# Editing a nanobody against L-ectoine synthase

A glutamate sits in a loop of bacterial L-ectoine synthase, between a threonine and a glycine. This loop and the strands around it form the site addressed here by a nanobody, the binder. All structures and outcomes below are computed predictions, and none has been tested in the laboratory.

Target: MIVISADSLRGTPREASGPGWQSTRLIVKGDGMGYSVHETTVTEGAELHLEYKQHFETNYCFAGEGEVEDVATGEVHPITPGAIYALDRHDKHVLRAIKGDLRLVCVFNPPLVGSETHNAEGSYELT

Starting binder: QWQLVESGGGLVQAGGSLRLSCTASGFTGPVLTMGWYRQTAGNEREWVALIGRSLNANYADSVKGRFTISRDNAKNTVYLQMNSLKPEDTAVYYCTAKTRSSTSRRLDHYWGQGTPVTVSS

Predicted starting complex, target first:
């Protein structure tokens, strides 16, 4: 049985950040669950360009308002508390925090091991 | 007309401190994210620190524990307190601000003119 809190992980290597985001790794590859679970915060006004070519990602929003854009189709979906979105085809997407900080529970299967692409690190587009 | 007015910077010895500031004005909508990137010659701009209106701050690993970003929402002013400076912190520091475009879903990115910081050994 694994029981862990995000508070116990602050200031440890389980905490990662990038431009406009931070993530706490609650369940990691070494836990042997076959997936990883992260608590992620996207700062209001942040725009993350993301693609996880070798992982399925499922995200549950528990705070804030945002949107996710499917790059292949141009479709944009509002994301509010209670919403789930899943990248079931390893979709290249854009995540935007629109009103308030966007708070997500993120699940990856197989678990993340590091940088998948530079966009997967949550980089902002420069002008 | 929008402005990003930067101040601070200069020459400092290793182990020293500097405080940068940047004030945003003339934007038609709320300034959502503010902060700094830095650039050395021949390289792309590198993220240093960003802060939103909620005061949630994010730092590059290379500056964590040494730099502190803060923000006064009433003045639309962001500050970077840079402590324990190292020669590798030598760069031009660019203030950035992000607003939501009124005509698209994209963020509009704005850059200051840059503030040189030199850390001598």
């Amino acid at each position: 049985m694994i029981v862990i809190s995000a508070d116990s992980l602050r200031g440890t290597p389980r905490e990662a950040s990038g431009p406009g985001w931070q993530s706490t790794r609650l369940i990691v590859k070494g836990d042997g669950m076959g997936y990883s679970v992260h608590e992620t915060t996207v700062t209001e006004g942040a725009e993350l360009h993301l693609e996880y070519k070798q992982h399925f990602e499922t995200n549950y929003c528990f705070a804030g308002e945002g949107e996710v854009e499917d790059v292949a189709t141009g479709e944009v979906h509002p994301i509010t508390p209670g919403a789930i979105y899943a990248l079931d085809r390893h979709d290249k997407h854009v995540l935007r925090a629109i009103k308030g900080d966007l708070r997500l529970v993120c699940v990856f299967n197989p678990p993340l091991v590091g940088s998948e692409t530079h966009n997967a690190e949550g980089s902002y587009e420069l002008t | 007309q929008w402005q990003l007015v930067e101040s601070g910077g200069g020459l400092v010895q290793a182990g020293g401190s500097l405080r940068l500031s940047c004030t945003a004005s003339g934007f038609t909508g709320p300034v959502l994210t503010m902060g700094w990137y830095r650039q050395t010659a021949g390289n792309e701009r590198e993220w240093v620190a960003l802060i939103g209106r909620s005061l949630n701050a994010n730092y590059a690993d290379s500056v964590k524990g040494r730099f502190t970003i803060s923000r006064d929402n009433a003045k639309n002013t962001v500050y970077l307190q840079m402590n324990s400076l190292k020669p590798e912190d030598t760069a031009v520091y660019y203030c950035t601000a992000k607003t939501r475009s009124s005509t698209s879903r994209r963020l509009d990115h704005y850059w200051g003119q840059g503030t040189p910081v030199t850390v001598s050994s």

Numbering is sequential along each chain and follows no antibody scheme. The glutamate is target Glu44. Every edit is made in the binder, whose three binding loops are CDR1, CDR2 and CDR3, and each design is compared with the best design so far.

## Arg53 to Leu

Binder Arg53, in CDR2, forms a salt bridge with target Glu44. What is the predicted consequence of leucine here for target engagement?

Result: Probably much weaker engagement, so Arg53 stays. The binder can no longer be placed reliably, plausibly because leucine offers the glutamate neither a positive charge nor a hydrogen bond.

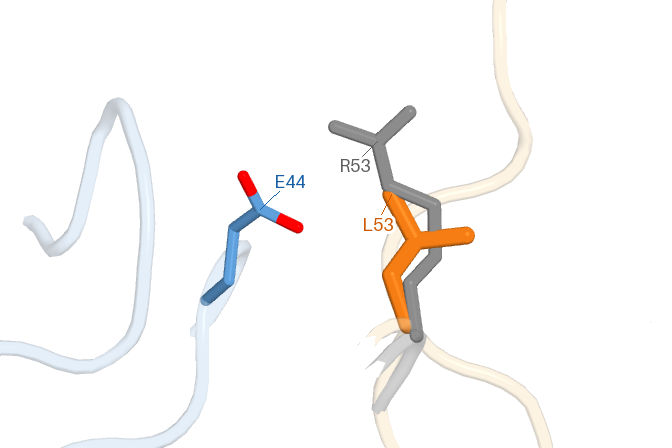
Arg53 to Leu, laid onto the earlier design's pose, with the old side chain gray, the new one orange and target Glu44 blue. Throughout, dashed lines are the polar contacts of just the one model drawn; some don't hold up in repeat predictions, and the text doesn't count them.

## Arg106 to Lys

Binder Arg106, in CDR3, grazes target Glu47 and Arg96. Does predicted binding get worse or better with lysine?

Result: Better, most likely, and Lys106 is carried forward. It only brushes target Arg96, while binder Asn58 loses a hydrogen bond to the backbone of target Trp21. These contacts do not explain the gain.

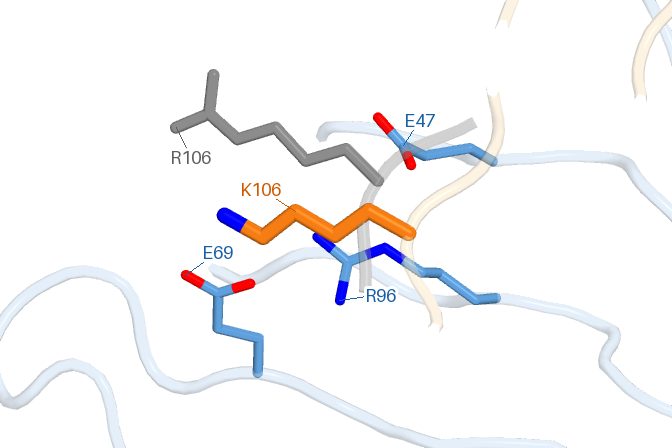
Arg106 to Lys, with target Glu47, Glu69 and Arg96.

## Arg100 to Tyr

Binder Arg100, in CDR3, rests against target Ile98. Does tyrosine improve the modelled fit at the interface?

Result: No, predicted binding worsens greatly, and Arg100 stays. No dependable pose emerges, so there are no new contacts to explain the drop.

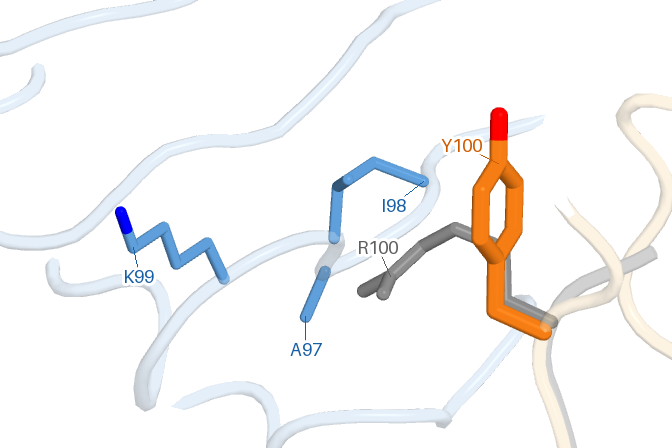
Arg100 to Tyr, laid onto the earlier design's pose, with target Ala97, Ile98 and Lys99.

## Asn56 to His

Binder Asn56, in CDR2, forms hydrogen bonds with target Gln22 and Thr43. Does histidine weaken predicted binding?

Result: Yes, it does, so Asn56 stays. Histidine merely skims target Gln22, Thr41, Thr43 and Asp101, and binder Leu107 loses contact with target Glu47. The ring probably cannot place its polar atoms where the small amide does.

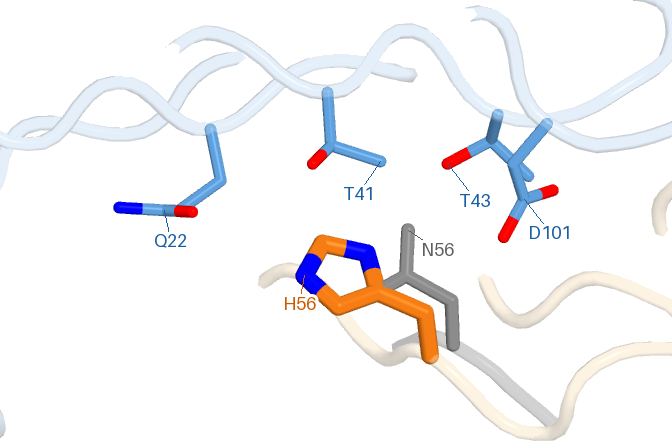
Asn56 to His, with target Gln22, Thr41, Thr43 and Asp101.

## Tyr59 to Leu

Binder Tyr59, in CDR2, has only glancing contact with target Ser17. Is leucine predicted to strengthen or weaken binding?

Result: Predicted to weaken it, and Tyr59 remains. Leucine makes the same faint contact, so the cause may lie within the binder, where a flat ring could help support CDR2.

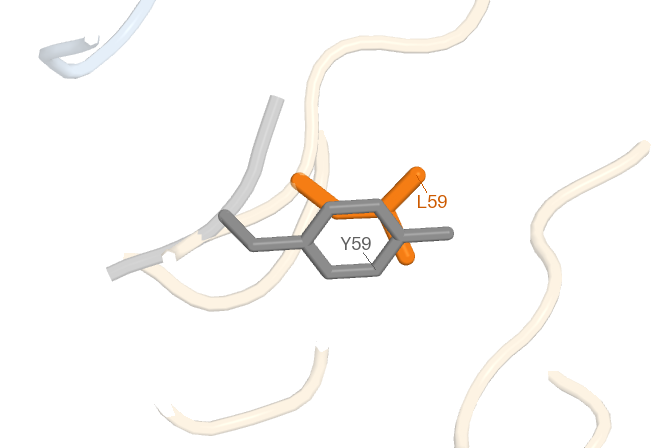
Tyr59 to Leu, with no target residue close enough to draw.

## Lys106 to Asn

Binder Lys106 lightly brushes target Arg96. Does asparagine leave predicted binding better or worse than in the best design so far?

Result: Worse, so Lys106 stays. Asparagine gains a hydrogen bond to target Arg96, binder Thr33 meets target Gly45, and binder Arg100 forms a salt bridge with target Glu67. The added contacts leave the decline unexplained.

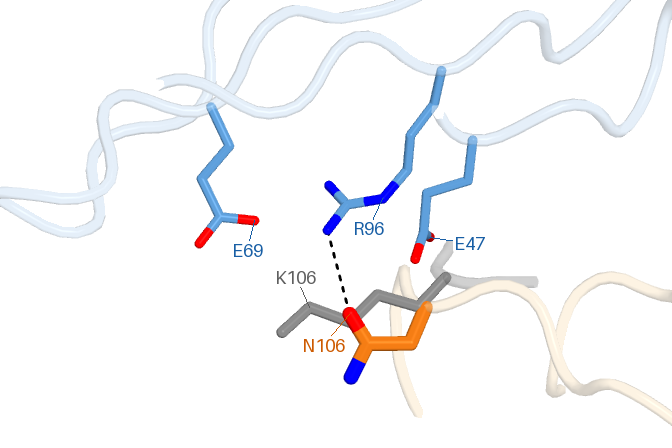
Lys106 to Asn, with target Glu47, Glu69 and Arg96.

## Tyr59 to Ser

Binder Tyr59 still just reaches target Ser17. What should a small, polar serine do to predicted target engagement?

Result: Probably much weaker engagement, and Tyr59 is kept. The complex has no reliable arrangement. Serine removes more bulk than leucine and fares worse, consistent with a supporting role for the ring.

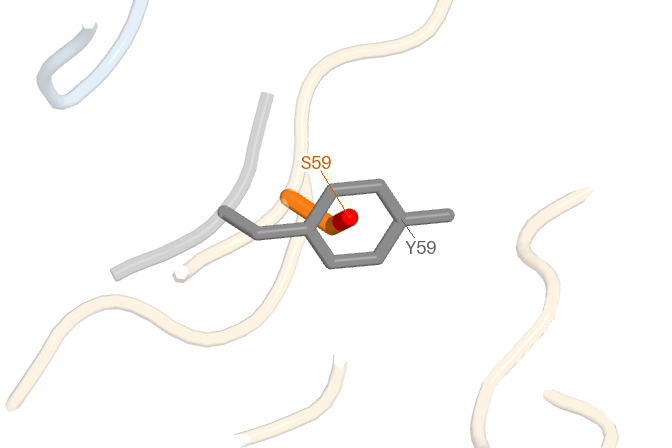
Tyr59 to Ser, with no target residue near enough to show.

## Leu107 to Phe

Binder Leu107, in CDR3, lies across target Gly45, Ala46 and Glu47. Is binding expected to get worse or better with phenylalanine?

Result: Better, most likely, and Phe107 is carried forward with Lys106. It keeps those contacts and also reaches target Arg96. The broad ring probably covers the strand more fully, and aromatic faces can pair favorably with arginine.

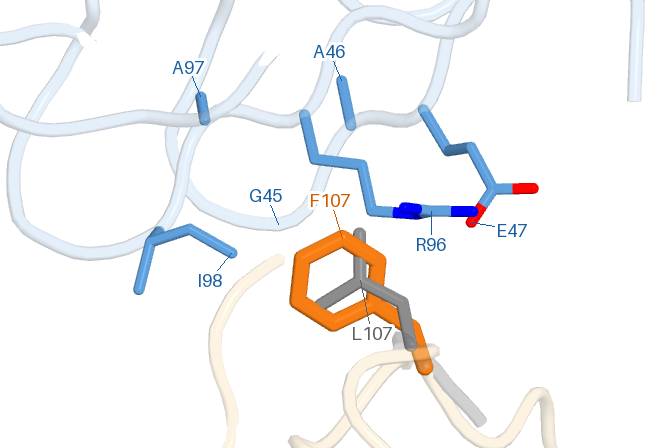
Leu107 to Phe, with target Gly45, Ala46, Glu47, Arg96, Ala97 and Ile98.

## Arg100 to Phe

Binder Arg100 now only grazes target Glu67 and Ile98. Does phenylalanine improve the modelled complementarity?

Result: No, predicted binding worsens sharply, and Arg100 stays. The binder has no trustworthy placement. Arginine's faint contacts do not account for so large a loss.

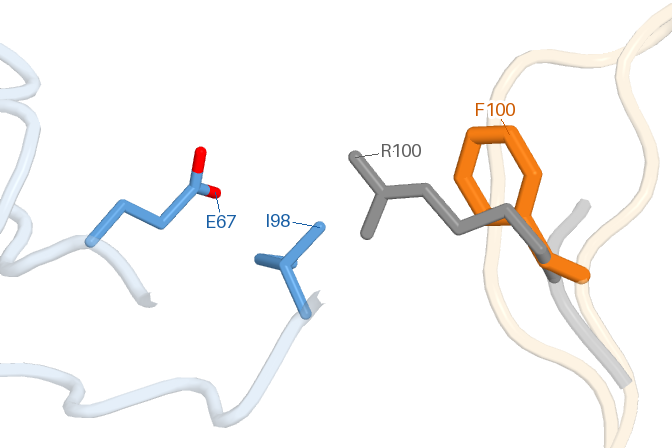
Arg100 to Phe, laid onto the earlier design's pose, with target Glu67 and Ile98.

## Asn58 to Trp

Binder Asn58, in CDR2, sits against target Gly20 and hydrogen bonds to target Thr43. Does tryptophan weaken predicted binding?

Result: Yes, greatly, so Asn58 stays. Tryptophan retains both contacts and spreads over target Trp21, Gln22 and Thr41. Meanwhile binder Asn56 trades its hydrogen bond with target Thr43 for one with target Asp101. The bulky ring may disturb a polar network that matters more than extra coverage.

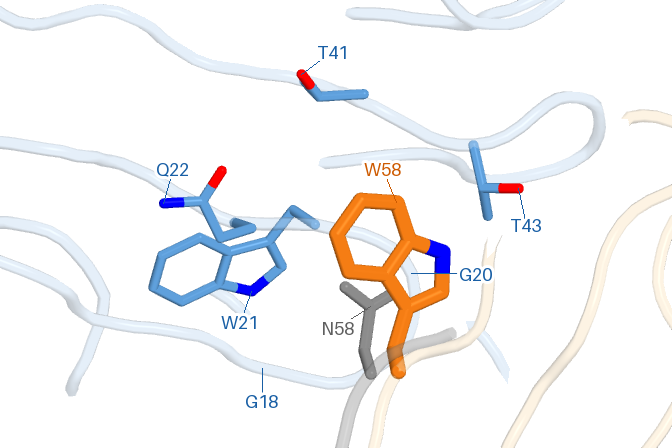
Asn58 to Trp, with target Gly18, Gly20, Trp21, Gln22, Thr41 and Thr43.

## Leu32 to Tyr

Binder Leu32, in CDR1, nestles against target Glu44 and Gly45. Is tyrosine predicted to strengthen or weaken binding?

Result: Predicted to weaken it, and Leu32 remains. Tyrosine touches the same residues, but binder Thr33 loses its hydrogen bond to the target Glu44 backbone. Binder Asn58 and Phe107 also lose their packing against target Gly20 and Glu47, respectively. The larger side chain may nudge the interface out of alignment.

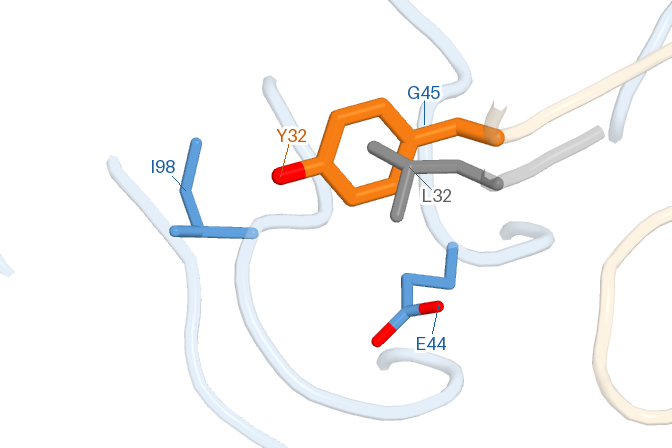
Leu32 to Tyr, with target Glu44, Gly45 and Ile98.

## Gly52 to Gln

Binder Gly52, in CDR2, makes marginal contact with target Thr43. Does glutamine leave predicted binding better or worse than in the best design so far?

Result: Far worse, and Gly52 stays. No convincing pose is found. There may be no room for a long side chain here, or the loop may need a backbone shape that favors glycine.

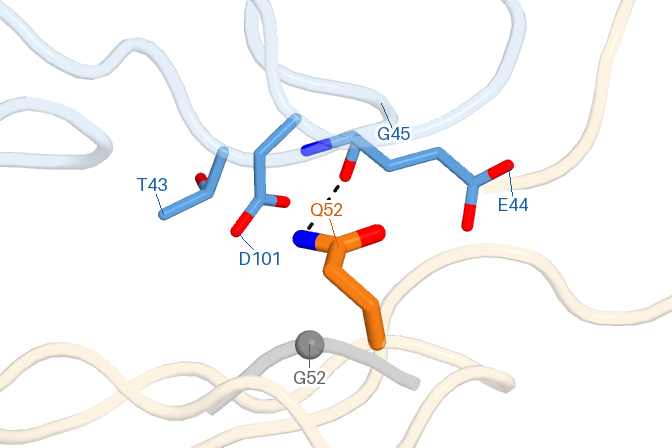
Gly52 to Gln, with target Thr43, Glu44, Gly45 and Asp101.

## Lys98 to Thr

Binder Lys98, in CDR3, loosely contacts target Gly45, Ala46, Glu47 and Thr127. What is the predicted consequence of threonine for target engagement?

Result: Probably stronger engagement, and Thr98 is carried forward with Lys106 and Phe107. Threonine settles against target Gly45. A short, branched side chain plausibly suits this surface better than a long, flexible one whose charge finds no steady partner.

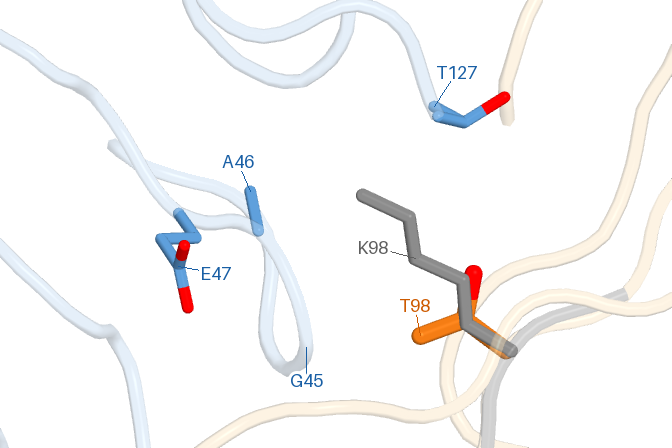
Lys98 to Thr, with target Gly45, Ala46, Glu47 and Thr127.

## Thr96 to His

Binder Thr96, at the base of CDR3, has no lasting contact with the target. Does predicted binding get worse or better with histidine?

Result: Most likely neither, so Thr96 stays. Histidine finds no steady partner either. Shifts elsewhere may offset one another: for example, binder Leu50 gains contact with target Gly20 and Thr43, while binder Thr33 and Asn56 lose hydrogen bonds.

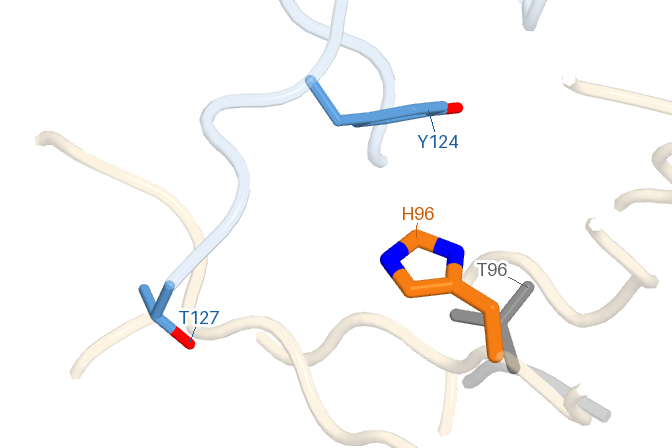
Thr96 to His, with target Tyr124 and Thr127.

## Arg100 to Tyr, alongside Thr98 and Phe107

Binder Arg100 leans on target Ile98 in the best design so far. Does tyrosine improve the modelled complementarity in this setting?

Result: No, predicted binding is about unchanged, and Arg100 is retained. Tyrosine also leans on target Ile98, while binder Asn56 and Asn58 lose hydrogen bonds to target Gln22 and Gly20, respectively. The same edit is very costly before Thr98 and Phe107 are present, so the revised CDR3 may depend less on arginine.

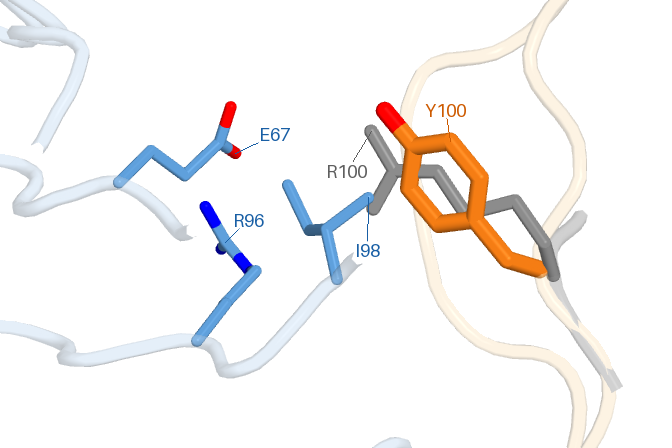
Arg100 to Tyr, with target Glu67, Arg96 and Ile98.

## Arg53 to Tyr

Binder Arg53 still holds its salt bridge with target Glu44. Does tyrosine weaken predicted binding?

Result: Yes, it does, and Arg53 stays. Tyrosine makes no stable contact with the target. Binder Thr33 meets target Gly45 but loses its bond to the target Glu44 backbone, and binder Asn56 lets go of target Gln22. As with leucine, the missing positive charge is the likely cause.

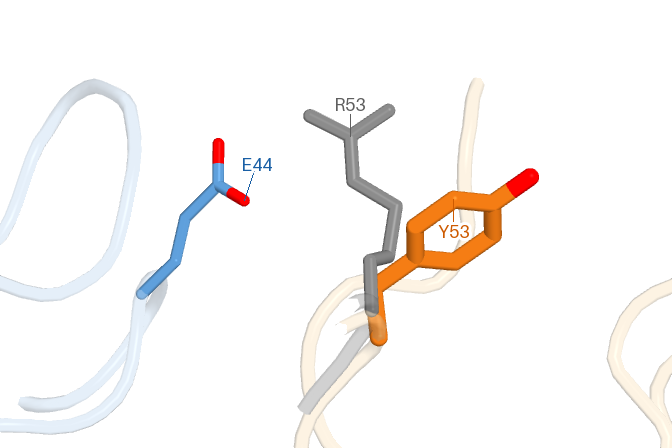
Arg53 to Tyr, with target Glu44.

## Tyr59 to His

Binder Tyr59 continues to skim target Ser17. Is histidine predicted to strengthen or weaken binding?

Result: Neither; predicted binding stays about the same, and Tyr59 remains. Histidine skims the same serine, though binder Asn56 and Asn58 lose contact with target Gln22 and Gly20, respectively. A flat ring may supply support that leucine and serine cannot, although those edits are made on an earlier design.

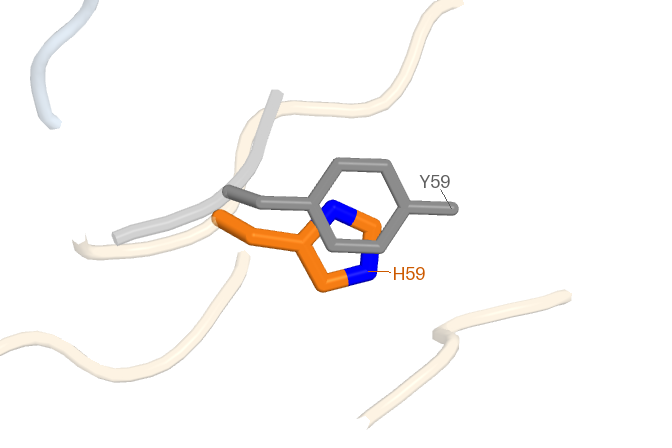
Tyr59 to His, with no target residue close enough to draw.

## Leu32 to His

Binder Leu32 lies against target Glu44 and Gly45. Does histidine leave predicted binding better or worse than in the best design so far?

Result: Worse, so Leu32 stays. Histidine keeps both contacts and adds a hydrogen bond to target Glu44, and other binder residues reach target Tyr124 and Leu126. However, binder Asn56 releases target Gln22 and, as with tyrosine here, binder Thr33 loses its bond to the target backbone and binder Phe107 leaves target Glu47. Either ring seems to unsettle neighboring contacts.

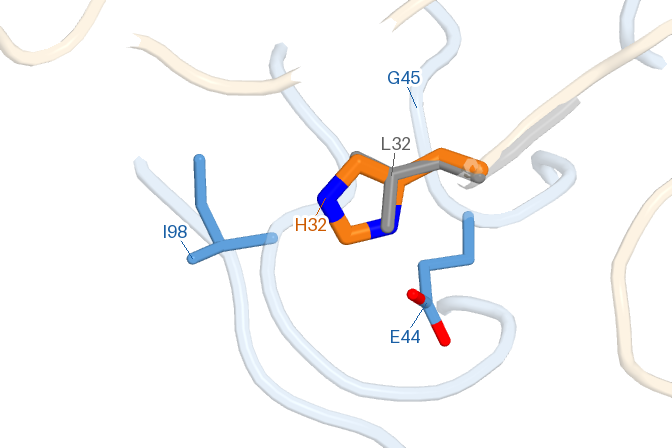
Leu32 to His, with target Glu44, Gly45 and Ile98.

## What this target wants from a binder

The best design overall combines Lys98 to Thr, Arg106 to Lys and Leu107 to Phe. It is predicted to bind far better than the start, and its interface is modelled with confidence.

Final binder: QWQLVESGGGLVQAGGSLRLSCTASGFTGPVLTMGWYRQTAGNEREWVALIGRSLNANYADSVKGRFTISRDNAKNTVYLQMNSLKPEDTAVYYCTATTRSSTSRKFDHYWGQGTPVTVSS

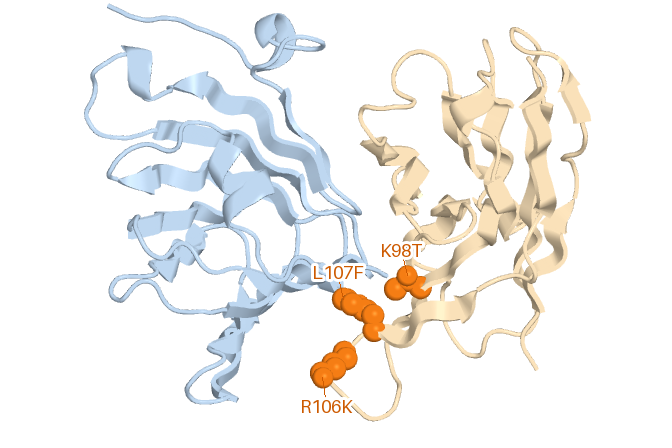
The whole final complex, with the target pale blue, the binder pale orange and the side chains that differ from the start as orange spheres.

Around target Glu44, the predictions favor a positive partner, binder Arg53, with aliphatic Leu32 alongside and Thr33 bonding to the target backbone. Near target Thr43 they favor small binder residues: Gly52 and the amides Asn56 and Asn58. Binder position 59 appears to want a flat ring despite having little target contact. Binder Trp47 and Leu50 cover target Pro19, and binder Arg105 covers target Glu67 and Val76, but no edit tests them.

Along the target strand from Gly45 to Glu47, the predictions favor a compact threonine at binder position 98 and an aromatic phenylalanine at 107. Lysine outperforms arginine and asparagine at binder position 106, for unclear reasons. Arginine is the safest choice at binder position 100, where tyrosine is tolerated only in the final CDR3.

The predictions argue against removing the charge at binder position 53, placing rings at 32, 56 or 58, putting a long side chain at 52, or dropping the ring at 59. Extra contacts alone are a poor guide, since several designs gain them and are still predicted to bind worse.